# Reading a nanobody interface with TIM50

The target is the mitochondrial import inner membrane translocase subunit TIM50 from Ochrophyta, possibly a single domain of it.

Target sequence: MDECLIHSQFFGGKEYRQLESRPDLLTSTSSSPSSPSEEKRVDHFDLELPDGDVVRVNKRPGLDAFLKSVSSQFEVHVFTAAMSVYASPVLDVLDPSGSMFSQRYYREMCVYDESLNVYVKDLANLDLGHPMGRVVLVDNNPMSFLSQPSNGILVSNFYDDPEDATLGAVEGVLERIEGEEDVRGTLDNMFGLRDALRDVRENGPRR

Starting nanobody (VHH): QVQLVESGGGLVQPGRSLRLSCAASGYIALIANMAWYRQAPGKQRELVASILSDDIIRYADSVKGRFTISRDNGKNTVYLQMNSLKPEDTAVYYCNVGNGEYWGQGTQVTVSS

In silico complex, binder last:
């Protein structure tokens, strides 16, 4: 969710440390000012959380059309390492009818890897009702794929770039693999996550 | 279809630097693993560097510490900064997307006194 489909900016309050605890090199603290660069901005909304914090949510370019398209062709679930107190209200704005997301999985459904200090999105912990060769996880954090590296579509981090074309690229990959009985071979060829993440487990995230 | 265009090659003296660019077209190039390979005369094509994310980068041992791969997020361009060039770096350098699925035409790098 965060830095994959949206990017959130908090205006004071408790949830700001949640965003800072991610290995997020590009905190978008400058995306609010009235400057000469304001002629192009991504679609966004502001949200008041139950604790009174206000958050600005930037939407990755094409997000609404993307969600409508993929939910009409696939069984779509949300799997986020975010806490439900923040993520649930955001997802309600993205899917106001509740018809696009089949299930919403939050931080408690992630597996914490203590040796690497990361949250893993272990797809085997979900009751998806499909063979693993027919399941795809779209995520910006390579560590999310540690349990099933061959089921992943890896995307770049999103913050506020109105020229970001990533969701169109994801649709292109999904169209290419949609007819395959087992997607894992093709996805592993495209992204190489199996070898890359084996190296991370053996030697750490860098070097 | 994905098309890849390398540029920035040339003839340089040992110890100098070059920066290669790979401009990619097509949707897969935005998100797939991108890499630089090289092929010296009479040798097999070998991996030089690959980038999957800013945090998952791989280098051949022969170039580690001298070469840097990078790419622009949200854009279809990959770079190879080559410092402290040696005669053994002489090769045709190829951009690659999708672990061998798509290749550029190559750009010649010649390191000679």
């Amino acid at each position: 969710m965060d830095e994959c489909l949206i990017h959130s900016q908090f205006f004071g309050g408790k949830e700001y440390r949640q965003l800072e605890s991610r290995p997020d090199l590009l905190t978008s603290t400058s995306s609010s000012p009235s400057s000469p660069s304001e002629e192009k901005r991504v679609d966004h909304f502001d949200l008041e959380l139950p604790d009174g914090d206000v958050v600005r949510v930037n939407k990755r370019p094409g997000l609404d059309a993307f969600l409508k398209s993929v939910s009409s062709q696939f069984e779509v679930h949300v799997f986020t390492a975010a806490m439900s107190v923040y993520a649930s209200p955001v997802l309600d704005v993205l899917d106001p009818s509740g018809s696009m997301f089949s299930q919403r999985y939050y931080r408690e459904m992630c597996v914490y890897d203590e040796s690497l200090n990361v949250y893993v999105k272990d797809l085997a912990n979900l009751d998806l009702g499909h063979p693993m060769g027919r399941v795809v996880l779209v995520d910006n954090n390579p560590m999310s794929f540690l349990s099933q590296p061959s089921n992943g579509i890896l995307v770049s981090n999103f913050y506020d770039d109105p020229e970001d074309a990533t969701l169109g690229a994801v649709e292109g990959v999904l169209e290419r693999i949609e007819g395959e009985e087992d997607v894992r071979g093709t996805l592993d060829n495209m992204f190489g996550l199996r070898d890359a993440l084996r190296d991370v487990r053996e030697n750490g995230p860098r070097r | 279809q994905v098309q890849l265009v390398e540029s920035g090659g040339g003839l340089v003296q040992p110890g100098r630097s070059l920066r290669l660019s790979c401009a990619a077209s097509g949707y897969i190039a935005l998100i797939a693993n991108m890499a630089w390979y090289r092929q010296a005369p009479g040798k097999q094509r070998e991996l030089v560097a690959s980038i999957l994310s800013d945090d998952i980068i791989r280098y051949a041992d022969s170039v580690k510490g001298r070469f840097t791969i990078s790419r622009d997020n949200g854009k279809n361009t990959v770079y190879l900064q080559m410092n402290s060039l040696k005669p053994e770096d002489t090769a045709v350098y190829y951009c690659n997307v999708g672990n061998g699925e798509y290749w550029g035409q190559g750009t010649q790098v010649t390191v000679s006194s």

The site combines target helices carrying A169, F191 and L193, a strand around L154, and a loop bearing R206. Numbering is sequential along each chain, with no antibody scheme. All structures and binding changes here come from a computer model's assessment of each interface, not from measurement. Each mutant changes one binder residue and is compared with the baseline, the best design so far.

## CDR2 and the end of CDR3

Binder L52 rests against target L154, F191 and L193. What does L52K do?

Result: Predicted affinity decreases, and the model cannot place the mutant reliably. Burying a charge among these nonpolar side chains is probably costly.

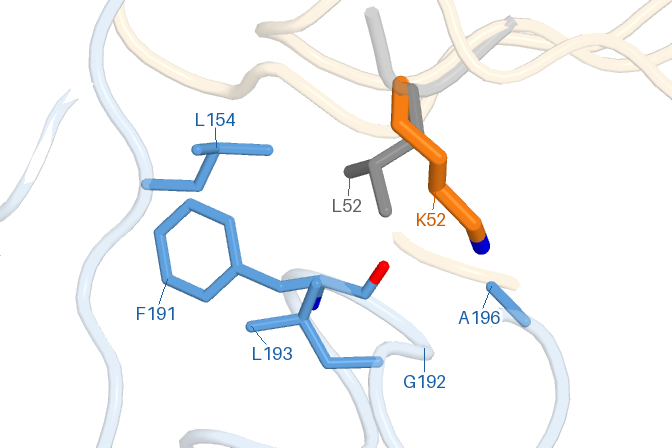
L52K overlaid on the baseline pose near target L154, F191 and L193, with the old side chain gray, the new one orange and target residues blue. Here and below, any dashes link polar atoms that lie close in one sampled model; the text counts only contacts that most of the models share.

Binder Y102 only grazes target R176. How does Y102Q fare?

Result: It is a poorer predicted binder. Glutamine finds no lasting contact, the pose shifts, and binder D54 loses its backbone hydrogen bond to target R206.

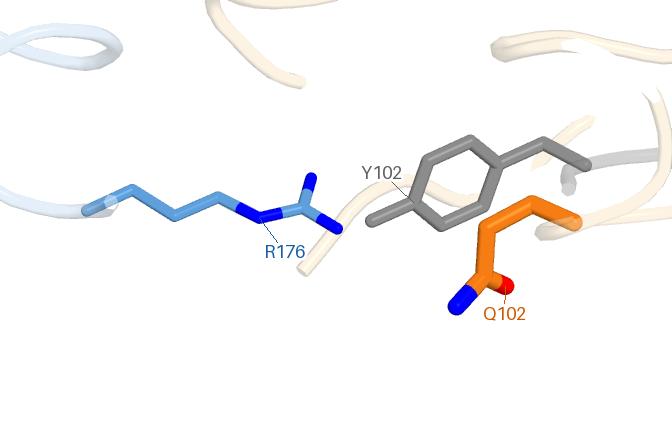
Y102Q beside target R176.

What about a nonpolar replacement for the same tyrosine, Y102I?

Result: This is also expected to reduce affinity, and it yields no dependable pose. One faint contact explains neither loss, but the aromatic ring may help support CDR3.

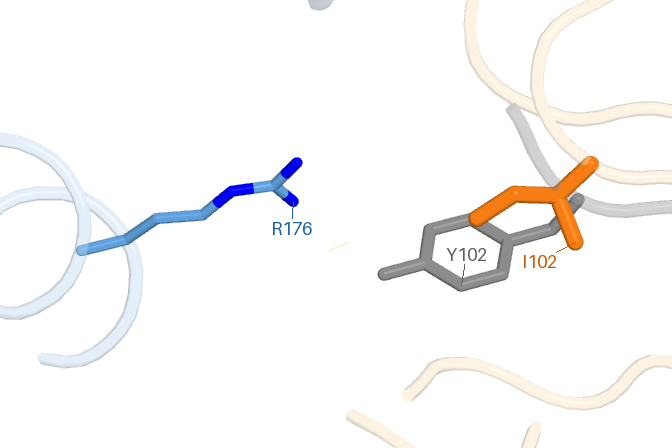
Y102I with target R176.

## The loops facing F191 and L154

Binder N33 lies against target F191 and forms a backbone-to-backbone hydrogen bond with M190. What follows from N33L?

Result: Predicted affinity increases, and N33L enters the baseline. Both contacts persist, although the pose shifts and binder D54 loses its bond to target R206. Leucine probably suits the phenylalanine ring better than a polar amide does.

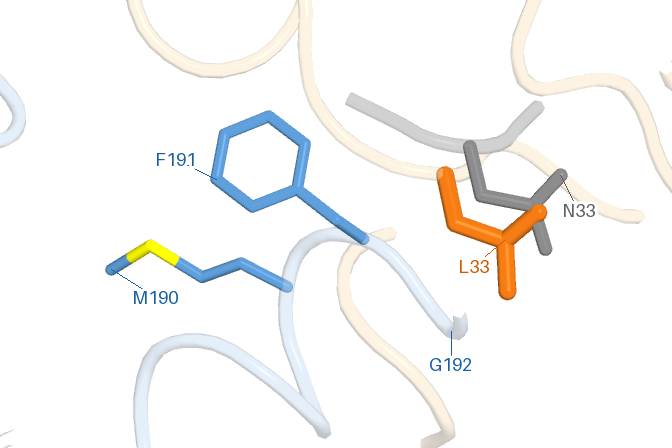
N33L near target M190, F191 and G192.

Binder S53 has no consistent contact with the target. Does S53T matter?

Result: The change is expected to enhance affinity and is carried forward. Threonine just brushes target L154, which seems too little to explain the gain. Its branched side chain may also steady CDR2.

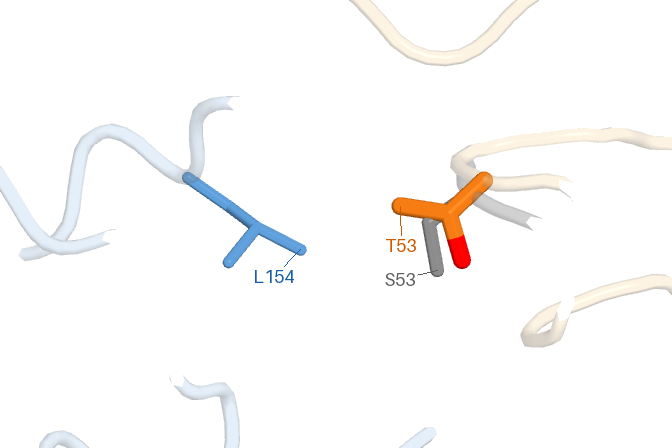
S53T next to target L154.

Binder L52 still sits on target L154, F191 and L193. How does the neutral, polar L52Q compare?

Result: Predicted affinity falls. Glutamine hydrogen-bonds to the backbone of target F191, and binder Y27 gains a bond to that of target G172. These apparently cannot make up for leucine's lost packing.

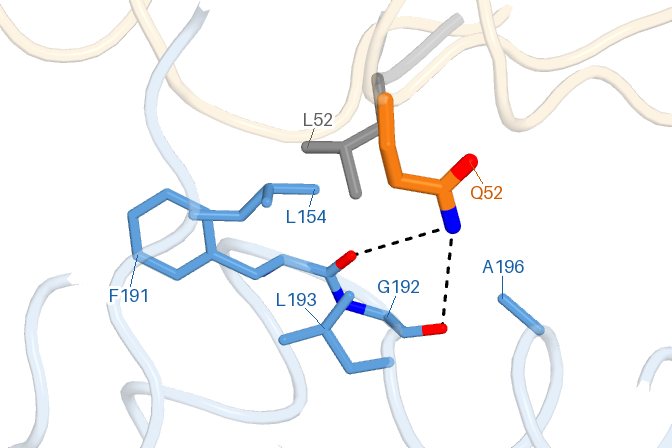
L52Q among target L154, F191, L193 and A196.

What happens when L52W puts a large aromatic ring on that patch?

Result: The mutant is a far poorer predicted binder, with no trustworthy pose. Tryptophan may be too bulky for the space.

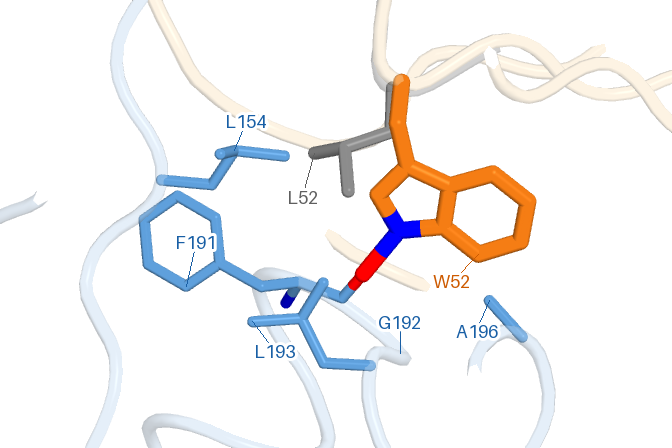
L52W with target L154, F191, L193 and A196.

Methionine is nonpolar and close to leucine in size. What does L52M do there?

Result: Predicted affinity drops sharply. In a shifted pose, methionine touches target P142, L154 and A196, while binder N99 loses its hold on target N189 and binder E101 its salt bridge to target R176. Together, the four replacements suggest that leucine's branched shape matters along with its hydrophobicity.

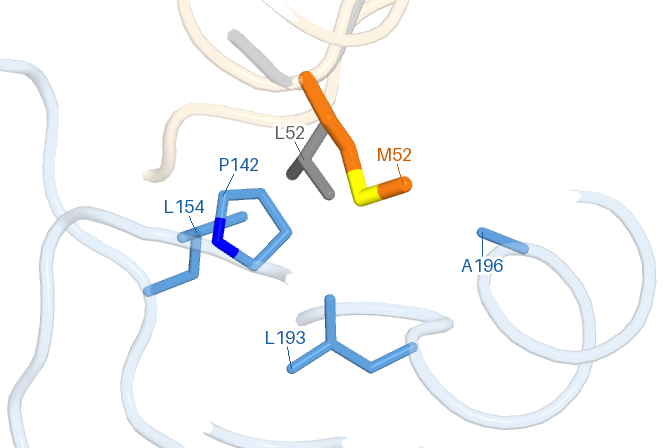
L52M near target P142, L154, L193 and A196, with the old binder overlaid on the new pose.

## CDR1 and CDR2 along the helices

Binder L30 leans on target A165 and A169. What is the effect of L30M?

Result: Predicted affinity is essentially unchanged, so leucine stays. Methionine touches the same two alanines, suggesting that this surface accepts either shape.

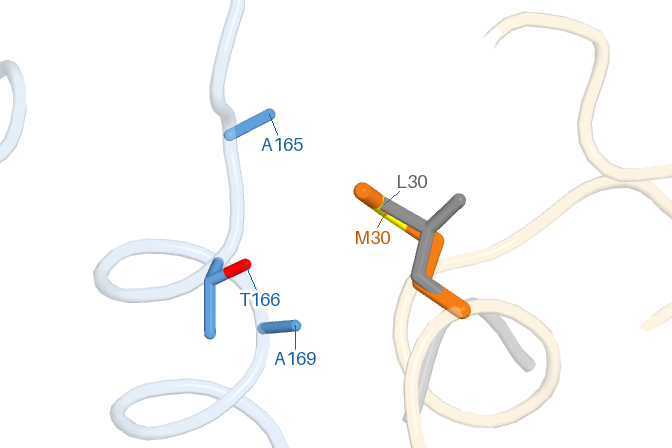
L30M beside target A165, T166 and A169.

Binder I28 meets target G172 and V173. How does I28L perform?

Result: It is a comparable predicted binder and is not kept. Leucine lies against target M190 instead, apparently trading one nonpolar contact for another.

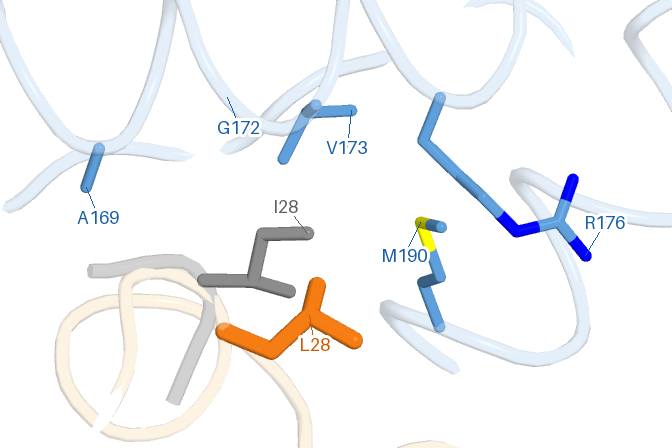
I28L near target G172, V173 and M190.

Binder I56 contacts target P142. What comes of I56L?

Result: Little change in affinity is expected, and the baseline stands. Leucine retains P142 and also reaches target A196, so an added contact need not bring a gain.

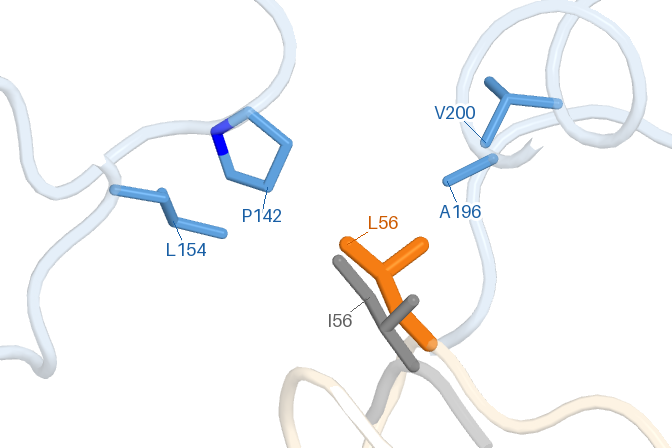
I56L with target P142, L154, A196 and V200.

Binder A32 makes only glancing contact with target M190 and F191. What does A32P do?

Result: Predicted affinity rises greatly, and A32P joins the baseline. Proline presses against F191 and the pose shifts. Binder A29 gains a backbone hydrogen bond to target T166, and binder L30 now meets target I153 and F191. Meanwhile, binder Y27 and I31 leave target A169, and I31 also leaves F191. Proline restricts the backbone, so it may hold CDR1 in a better-fitting shape.

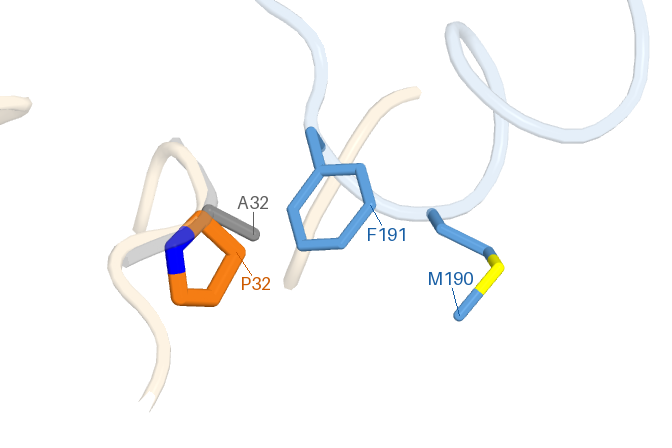
A32P by target M190 and F191, with the old binder overlaid on the new pose.

## CDR3 and the edges of the site

Binder N99 now hydrogen-bonds to target D188 and meets N189 through both packing and a backbone bond. How does N99D fare?

Result: Predicted affinity holds about level, and asparagine stays. Only the backbone bond to N189 survives, suggesting that the other contacts contribute little.

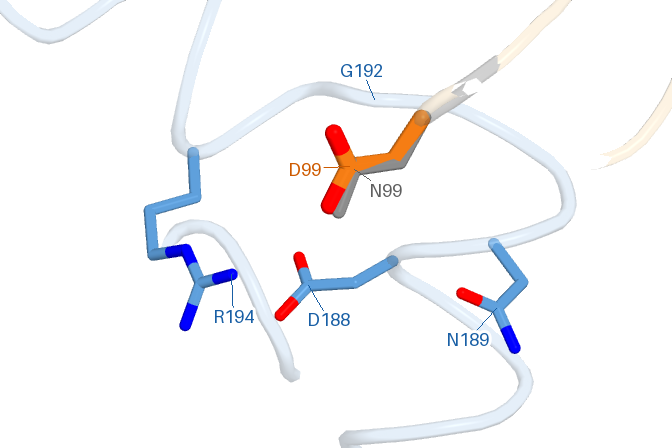
N99D near target D188, N189 and R194.

In this pose, binder E101 scarcely reaches target N189. What is the effect of E101L?

Result: The mutant is a similar predicted binder and is not adopted. Leucine makes no stable contact, so this position probably lies outside the working interface.

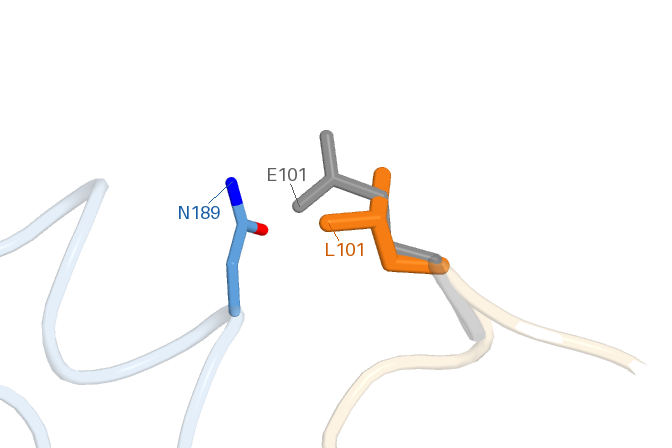
E101L beside target N189.

Binder D55 shares a backbone-to-backbone hydrogen bond with target R206. What follows from D55T?

Result: The change is expected to reduce affinity greatly, and the model settles on no convincing pose. Threonine could in principle make the same bond, so the contact alone is no explanation. Aspartate may favor the local turn, or its charge may complement target R206 and R207.

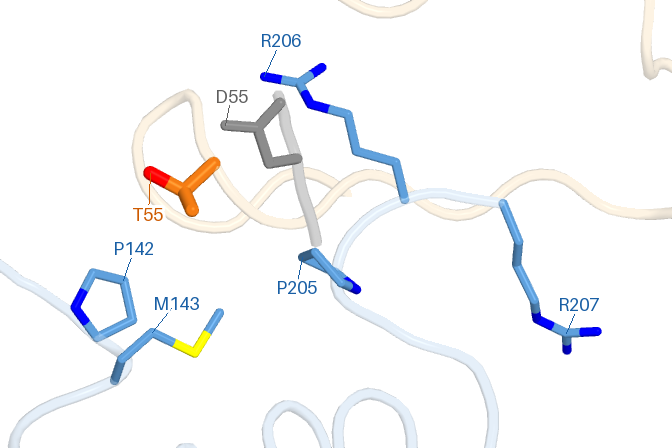
D55T near target P205, R206 and R207.

Binder Y27 now only skims target M190. What happens with Y27G?

Result: Predicted affinity hardly moves, and tyrosine stays. Glycine has no regular target contact, and binder A29 loses its bond to target T166. Neither the ring nor that bond appears essential.

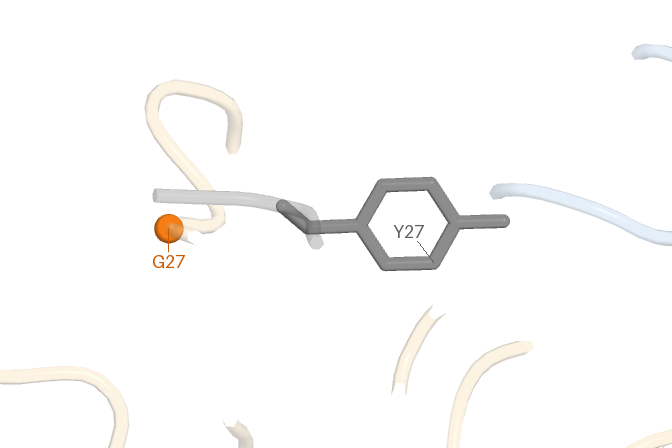
Y27G with the old binder overlaid on the new pose and no target residue close enough to draw.

## The whole interface

The best design is A32P/N33L/S53T, a far better predicted binder than the start, with a confidently modelled interface.

Final sequence: QVQLVESGGGLVQPGRSLRLSCAASGYIALIPLMAWYRQAPGKQRELVASILTDDIIRYADSVKGRFTISRDNGKNTVYLQMNSLKPEDTAVYYCNVGNGEYWGQGTQVTVSS

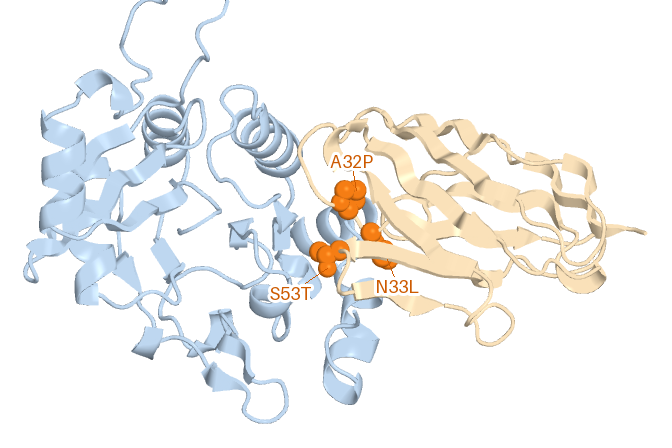
The final complex, with the target pale blue, the binder pale orange and side chains that differ from the start as orange spheres.

The predictions favor compact nonpolar side chains around target F191 and L154. Binder L30 and P32 cover F191, while I31 lies along the L154 strand and bonds to its backbone. Binder L33 bonds to the F191 backbone and touches target G192, D195 and A196. Leucine is preferred at binder position 52, against target P142, L154, L193 and A196, with threonine next door at 53.

Polar contacts border this core. Binder D55 and I57 form backbone hydrogen bonds with target R206, and binder N99 does so with target N189. Binder R58, never varied, forms salt bridges with target D195 and D199, though it also sits near the like-charged R198.

In the baselines where they are tried, similar nonpolar side chains serve equally at binder positions 28, 30 and 56, and positions 27, 99 and 101 each tolerate a change in chemistry. The predictions argue against replacing binder Y102 or D55 on the strength of their sparse contacts, and against charged, polar, bulky or unbranched substitutes for L52.